Q: The target is a DUF2271 domain-containing protein from Fusobacterium: MKTKLFFLLLFLSAFTNILAENLQTKKVHISFKYEKQFKLSSNQFAVWIENENNELIKNIFVTRFTATNGYSTRKEALPIWVKHSNIKNYSKERVDAISGATPKSSHLSYIWDCTDQNGNPVPAGTYNFFIEGSTHWKDGILFEGTITLGDHPYIVGPFIKDFTREALNSKMITDVNAEIK

The starting design is a 70-residue minibinder: MIIKYYKINGAKVYEIGDDDDGDDSRIYYFVYVWEDSEGNTRIRVVEYEETDDGRLIARKIREFIIRKED

This is the structural model for those sequences.
């Protein structure tokens, strides 16, 4: 009767909400141990995603100094990110959205939700994540990992793509890991 | 032949380089050796070229597996 129909509609509504929650998209979690250095001109880093053609898809995080001033005044800071992002052409709003204060020493974790800079889902295919650190003047390190999205998503790496020995030995960025979950 | 040893992300890493009698380029290898979660030995060889300003840039990566017993 009307009362039983009401409960049936409530049950169907609750059931559909449960199904929608169980269809959540997977995300890419990128993490590392971060140790602040006490040397001058250090502690800058960036985390970002590129497609297989080396075009920037999404900035995940960049330290504020480099994103606002450092890309022009201290060109040794994050030179690979600066080149690939074309940061000089970003609006103030976009700079504010992608940048933040340099963290304290800790285990850092970042998430890519598999969207581009406009929030649109990216197509299935191959992507690369990068972590770049600048430890002292010209000293830097770049980690690269490969993310394959599709029916059977997986990650290969990371490995160290580009580095100076001083940056490697500084251990500013260690224990780099990435997973899809 | 010069061999140096590191630990990187829990992997044993062997740096192999040679001073090739004043060659124009410097080539170094990082050989990563670790055990995966299934007990297999994994080997990754990364070839680096060192630039004049002291950066090591990866050129080639090769991976091998030595499977644990069947």
């Amino acid at each position: 009767m009307k009362t039983k129909l009401f409960f049936l509609l409530l049950f169907l509504s609750a059931f559909t909400n449960i199904l929608a929650e169980n269809l959540q998209t997977k995300k890419v979690h990128i993490s590392f141990k971060y140790e602040k250095q006490f040397k001058l001109s250090s502690n800058q880093f960036a985390v970002w995603i590129e497609n297989e053609n080396n075009e920037l898809i999404k900035n995940i995080f960049v330290t504020r100094f480099t994103a606002t001033n450092g890309y022009s005044t201290r060109k040794e800071a994050l030179p690979i990110w600066v080149k690939h992002s074309n940061i000089k052409n970003y609006s103030k709003e976009r700079v504010d959205a992608i940048s933040g204060a340099t963290p304290k020493s800790s285990h850092l974790s970042y998430i890519w939700d598999c969207t581009d800079q406009n929030g649109n889902p990216v197509p299935a295919g191959t992507y690369n994540f990068f972590i770049e650190g600048s430890t002292h003047w010209k000293d830097g390190i770049l980690f690269e990992g490969t993310i394959t999205l599709g029916d059977h998503p997986y990650i290969v790496g990371p490995f160290i793509k580009d580095f100076t020995r001083e940056a490697l030995n500084s251990k500013m960025i260690t224990d780099v890991n990435a997973e899809i979950k | 032949m010069i061999i140096k040893y590191y630990k990187i992300n829990g992997a044993k890493v062997y740096e192999i380089g040679d001073d090739d009698d004043g060659d124009d380029s410097r080539i170094y290898y990082f050989v990563y050796v670790w055990e995966d979660s299934e007990g297999n030995t994994r080997i990754r060889v990364v070839e680096y070229e060192e630039t004049d300003d002291g950066r090591l840039i990866a050129r080639k990566i090769r991976e091998f597996i030595i499977r644990k017993e069947d």

Where do they meet?

A: Mainly along the target's Phe159 to Arg165, a stretch of strand leading into a helix. The binder's fifth strand pairs with it through backbone hydrogen bonds, Leu56 to Phe163 and Ala58 to Lys161. The binder's Phe30 and Tyr48 lie against a hydrophobic patch formed by Ile160, Phe163 and Leu168, while its Glu15 and Arg55 form salt bridges with Arg165 and Asp162. Throughout, residues numbered above 70 are the target's, and the rest are the binder's.

All structures and binding outcomes here are computed, not measured. Each design is compared with the reference, the best so far, beginning with the starting sequence.

Q: What happens with Y6R and R55Y together?

A: The modelled interface deteriorates sharply, leaving no reliable pose. Tyr6, in the first strand, only grazes the target. Arg55 does more: besides pairing with Asp162, it hydrogen-bonds to the Lys138 backbone and rests on Thr164. Tyrosine cannot supply that positive charge, which may explain the loss, though either swap could be responsible.

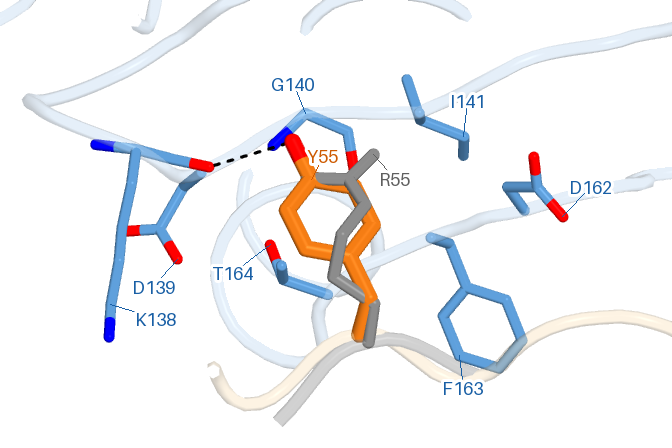
R55Y near the target's Lys138, Asp162 and Thr164, with the old side chain gray, the new one orange and target residues blue. Here and below, any dashes link polar atoms that lie close in one sampled model; the discussion ignores those that don't recur across predictions.

Q: And Y32L with Y48V?

A: This pair makes the modelled interface deteriorate greatly, and the binder's placement becomes uncertain. Tyr32, in the third strand, is only just in reach of Ile160. Tyr48, in the fourth, hydrogen-bonds to the Ile160 backbone and lies against Ile160 and Phe163. Both replacements lack the ring and hydroxyl, and their effects cannot be separated here.

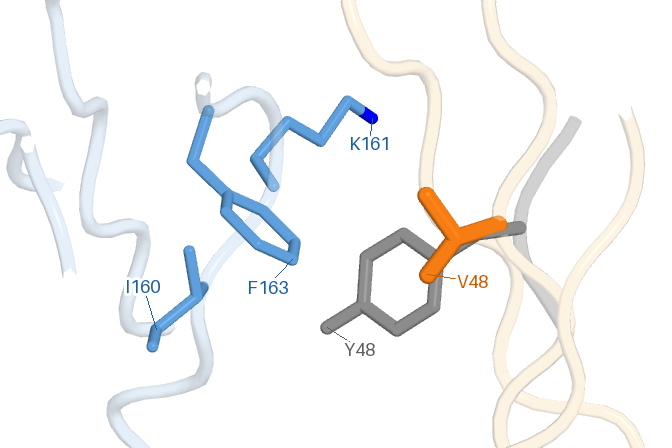
Y48V laid onto the earlier pose, beside the target's Ile160, Lys161 and Phe163.

Q: What about F30W and E38L?

A: The modelled interface improves. Phe30, in the third strand, touches Phe163 and Leu168; tryptophan keeps both and reaches Ile160 too. Nearby, Tyr32 settles against Phe159. The larger ring plausibly covers the hydrophobic patch better, while loop position 38 has no lasting contact either way. Neither swap is tested alone, and both enter the reference.

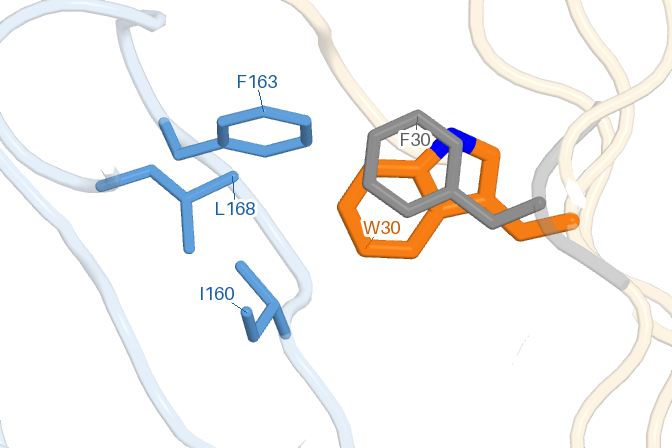
F30W with the target's Ile160, Phe163 and Leu168.

Q: How does A58E fare?

A: It improves the modelled interface and is carried forward. Glutamate preserves alanine's backbone bond and packing with Lys161 and adds a salt bridge to that lysine. Its neighbor Ile57 also comes to rest on Asp162. The new charge pair seems to outweigh sitting near the target's negatively charged Glu144.

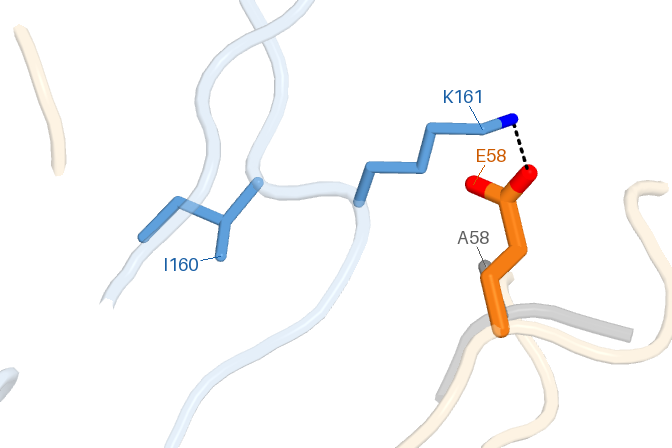
A58E beside the target's Ile160 and Lys161.

Q: What does N9V do?

A: The modelled interface deteriorates badly, so the reference stays. Asn9, in a loop, hydrogen-bonds to the backbone of Asp175 and Val176, whereas valine makes no persistent contact. The binder shifts: Tyr6 leaves Leu168, Ile8 leaves Ile160, and Tyr28 and Glu50 engage Arg165. Valine's branched side chain may suit this loop's shape poorly.

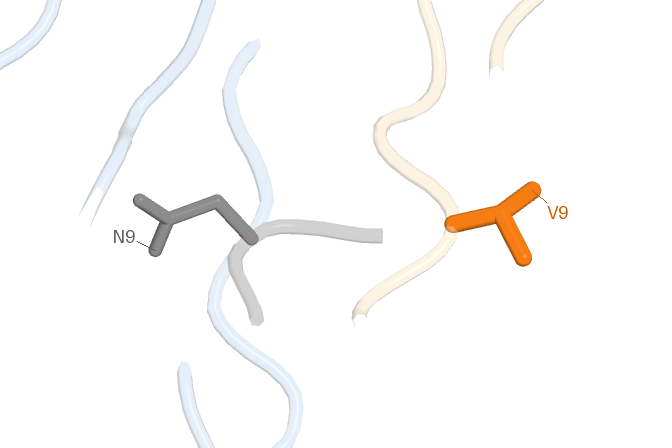
N9V, with the old binder laid onto the new pose and no target residue close enough to draw.

Q: And N9G with K12D?

A: Here the modelled interface improves, and both swaps join the reference. Gly9 merely brushes Pro158 and Val176, but Ile8 now nestles against Pro158. Position 12, in the second strand, has no regular target contact as lysine or aspartate. Asparagine's hydrogen bonds are evidently dispensable here. Glycine and asparagine both adopt backbone angles that valine resists, which could explain the pattern, although K12D may contribute to the gain.

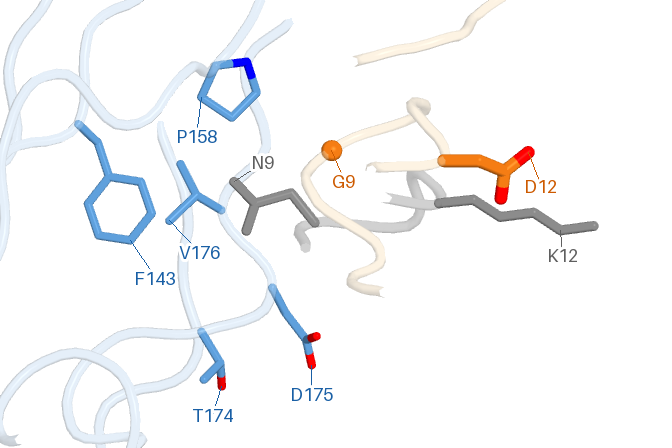
N9G and K12D, with target residues including Pro158, Asp175 and Val176.

Q: What comes of E35K?

A: The modelled interface is essentially unchanged, and the swap is not kept. This third-strand position has no sustained contact with either charge.

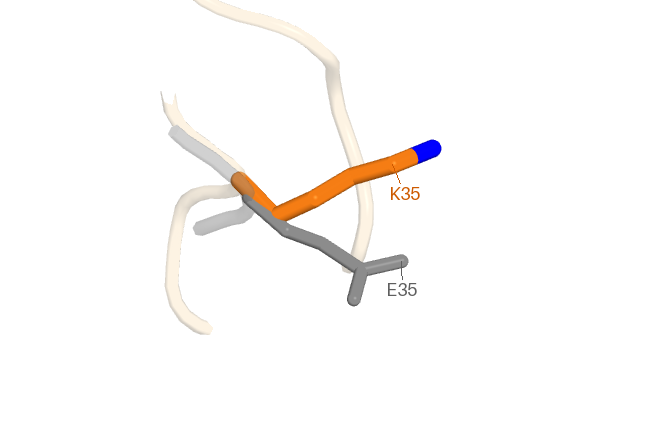
E35K, with no target residue close enough to draw.

Q: What about Y48I with R55N?

A: A large deterioration of the modelled interface follows, with no dependable pose. Isoleucine cannot make Tyr48's hydrogen bond to Ile160, and asparagine lacks the length and charge with which Arg55 reaches Asp162. Either loss could matter.

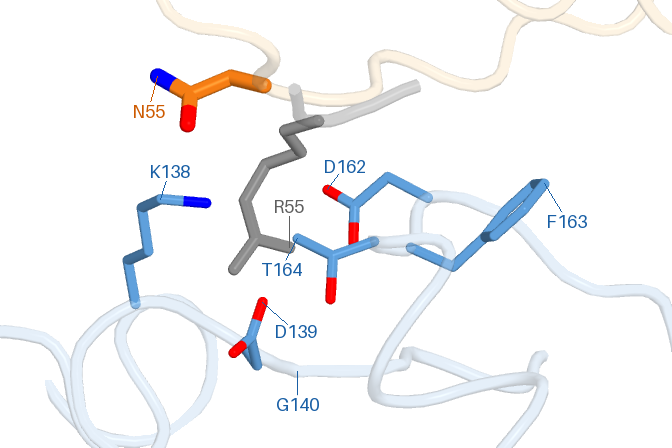
R55N laid onto the earlier pose, near the target's Lys138, Asp162 and Thr164.

Q: How does R42V compare?

A: It leaves the modelled interface about level and is set aside. Neither arginine nor valine at this fourth-strand position consistently reaches the target.

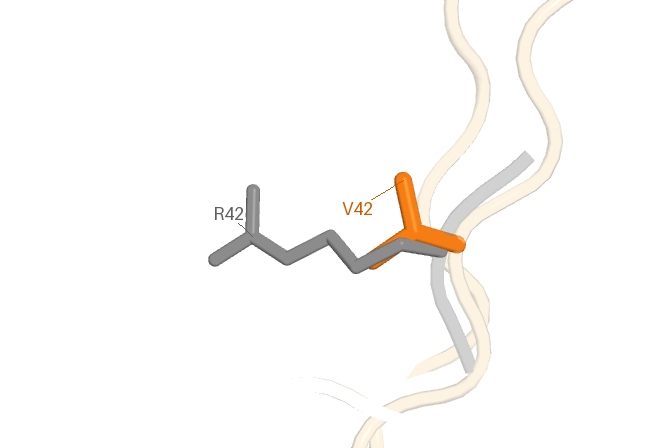
R42V, with no target residue near enough to show.

Q: And R67P?

A: The modelled interface holds steady, and the reference remains. Proline restricts the backbone, but this loop near the binder's end makes no lasting contact before or after.

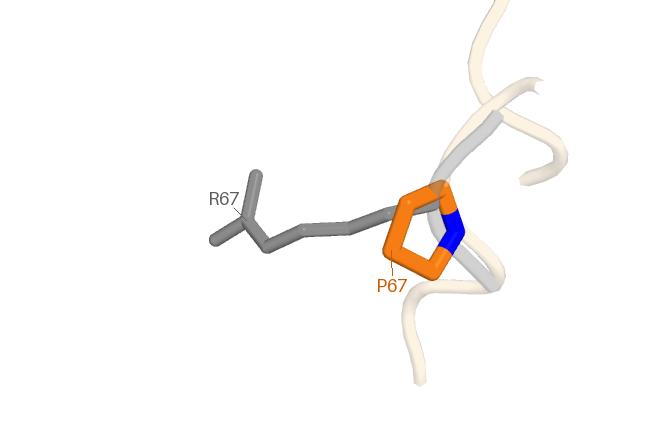
R67P, with no target residue within drawing range.

Q: What happens with W34Q and E58A?

A: The modelled interface comes out much the same, so neither is adopted. Trp34, in the third strand, covers Val156 and Phe159; glutamine instead touches Gly157 and hydrogen-bonds to its backbone. Ala58 keeps the strand pairing but gives up the Lys161 salt bridge.

Other contacts rearrange. Arg42 meets Val156, Tyr48 meets Ile160 and Ile61 meets Phe159, while Ile8, Trp30 and Ile57 lose Pro158, Ile160 and Asp162, respectively. Gains may offset losses, and the salt bridge appears optional in this setting.

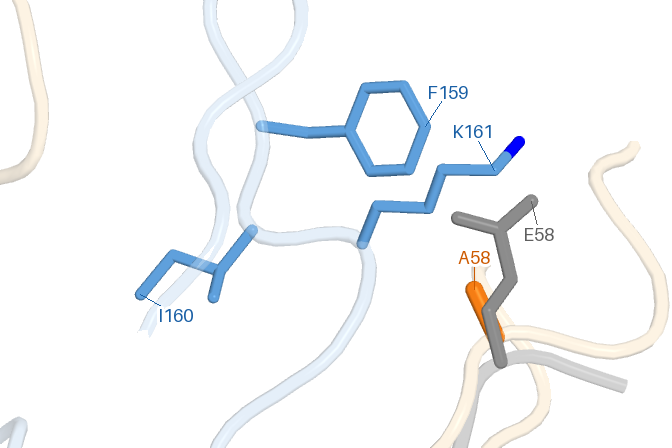
E58A beside the target's Phe159, Ile160 and Lys161.

Q: What does I57P do?

A: There is little change in the modelled interface, and Ile57 stays. Isoleucine rests on Asp162, whereas proline only skims Lys161 and Asp162. Proline often disrupts strands, but the backbone bonds to the target come from positions 56 and 58, which may be why it is tolerated between them.

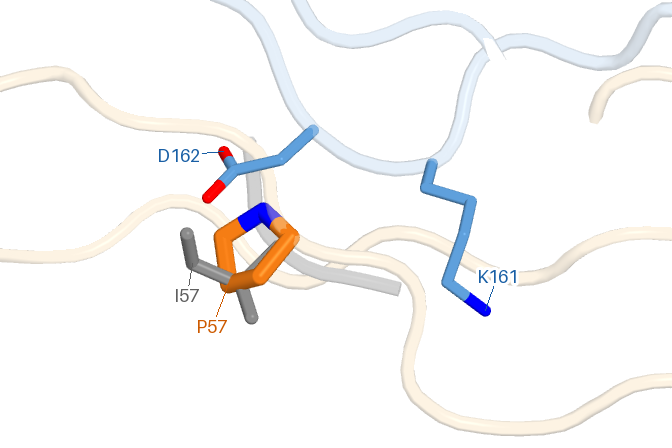
I57P next to the target's Lys161 and Asp162.

Q: And W34Q combined with R42V?

A: The modelled interface deteriorates, and the pair is dropped. Gln34 again bonds to the Gly157 backbone and this time touches Phe159. Val42 takes up Val156, and Ile8 loses Pro158. Since R42V alone is neutral, losing tryptophan's broad ring is a likely factor. Yet W34Q is tolerated alongside E58A, so its cost seems to depend on the accompanying swap.

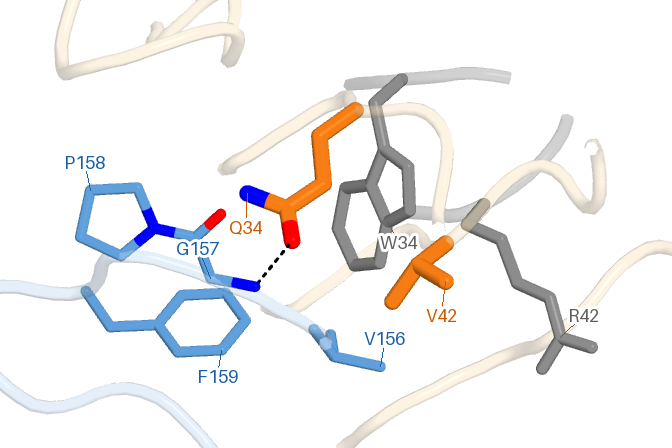
W34Q and R42V with the target's Val156, Gly157, Pro158 and Phe159.

Q: How does Y32I fare?

A: The modelled interface deteriorates steeply, so Tyr32 is retained. In the current reference, it lies against Phe159 and hydrogen-bonds to the Ile160 backbone. Isoleucine keeps the Phe159 contact but cannot make that bond, and Ile8 also comes off Pro158. Hydrophobic contact alone looks insufficient here.

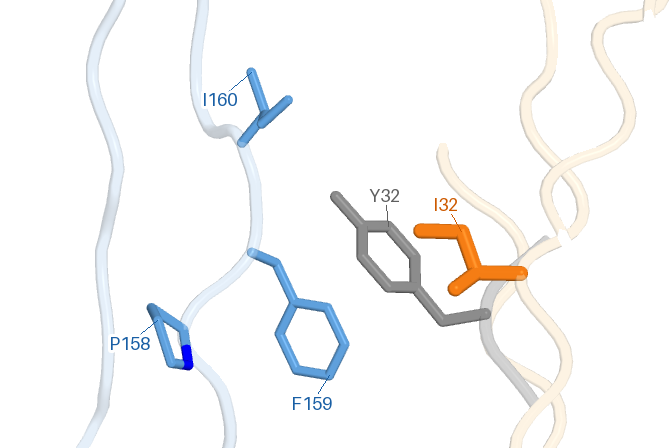
Y32I beside the target's Pro158, Phe159 and Ile160.

Q: What about R44H?

A: It makes the modelled interface deteriorate and is not kept. Both arginine and histidine touch Phe159 from the fourth strand, so the contacts do not explain the difference.

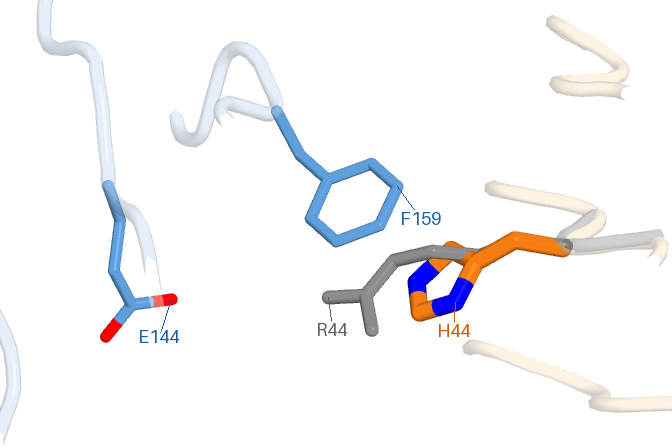
R44H with the target's Glu144 and Phe159.

Q: And Y48R?

A: The modelled interface deteriorates severely, and no pose can be trusted. Arginine can donate hydrogen bonds, but it puts a flexible, charged group where tyrosine holds a ring against Phe163 and a hydroxyl at the Ile160 backbone. This swap isolates position 48, and suggests that its hydrophobic surroundings need more than a donor.

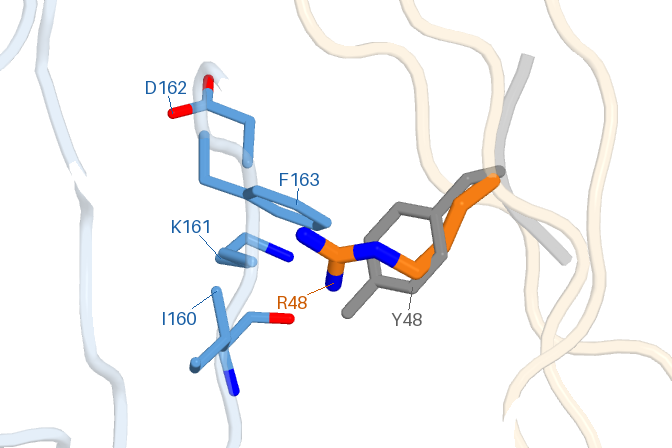
Y48R laid onto the earlier pose, beside the target's Ile160 through Phe163.

Q: What comes of Y48L with R55K?

A: The modelled interface deteriorates, though less drastically than in the other designs that alter these positions. Leu48 still touches Phe163 but loses the Ile160 hydrogen bond. Lys55 still touches Thr164 but, despite its charge, loses both the Asp162 salt bridge and the Lys138 backbone bond. The packing survives without the polar anchors, which probably accounts for the decline. Neither swap is kept.

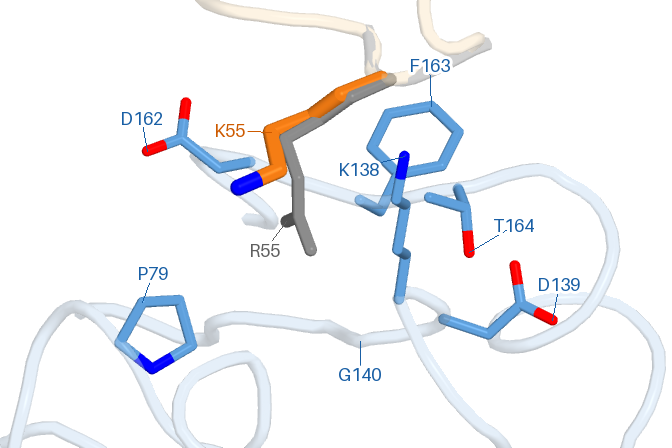
R55K near the target's Lys138, Asp162 and Thr164.

Q: How do Y28F and L56V compare with the reference?

A: With these, the modelled interface deteriorates, and the reference stands. Phe28, in the third strand, leans on Arg165, which tyrosine only grazes. Val56 keeps leucine's backbone bond and packing with Phe163 but no longer reaches Arg165. Glu50 gains a salt bridge and Gly54 a backbone bond with that arginine, while Glu58 loses its backbone bond to Lys161 and Ile57 leaves Asp162. Gains around Arg165 apparently fail to repay the loosened strand pairing, though neither swap can be singled out.

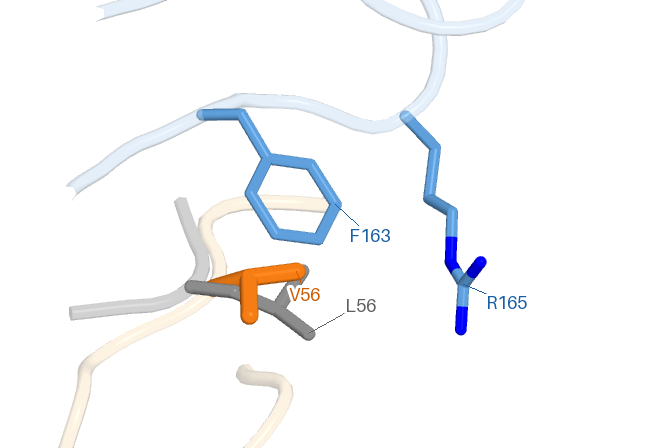
L56V with the target's Phe163 and Arg165.

Q: Which design is best overall?

A: The one carrying N9G, K12D, F30W, E38L and A58E. Its modelled interface is greatly improved over the start, and is predicted with confidence.

Its sequence is: MIIKYYKIGGADVYEIGDDDDGDDSRIYYWVYVWEDSLGNTRIRVVEYEETDDGRLIERKIREFIIRKED

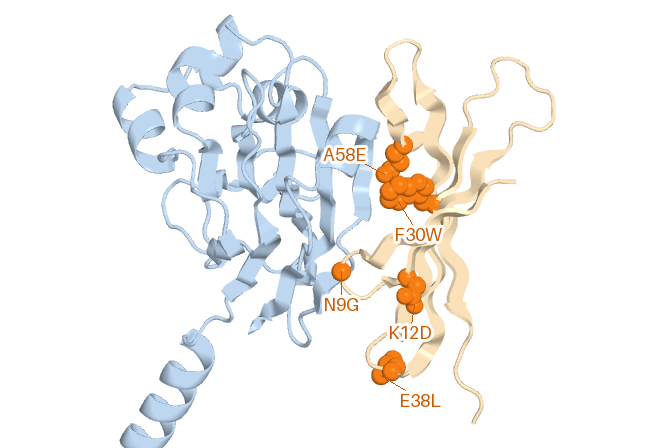
The whole final complex, with the target pale blue, the binder pale orange and side chains that differ from the start as orange spheres.

Q: What does this target want from a binder?

A: The predictions favor a strand that pairs with the target's Lys161 and Phe163 through binder positions 58 and 56, backed by aromatic side chains. Tyr32 and Tyr48 have the clearest support: each sets a ring against a target phenylalanine and hydrogen-bonds to the Ile160 backbone, and every replacement tried fares worse. The best design also has Trp30 across Ile160, Phe163 and Leu168, Trp34 over Val156 and Phe159, and Leu56 reaching Arg165.

Around that core, the predictions favor Arg44 over histidine, Arg55 facing Asp162 and, less firmly, Glu58 facing Lys161. Glu15 pairs with Arg165 but is never varied. The loop at position 9 accepts glycine or asparagine, and positions 35, 42, 57 and 67 each tolerate the single swap tried.

The changes to avoid, by these predictions, are valine at 9, aliphatic replacements for Tyr32 or Tyr48, arginine at 48, and those that gain peripheral contacts at the expense of strand pairing.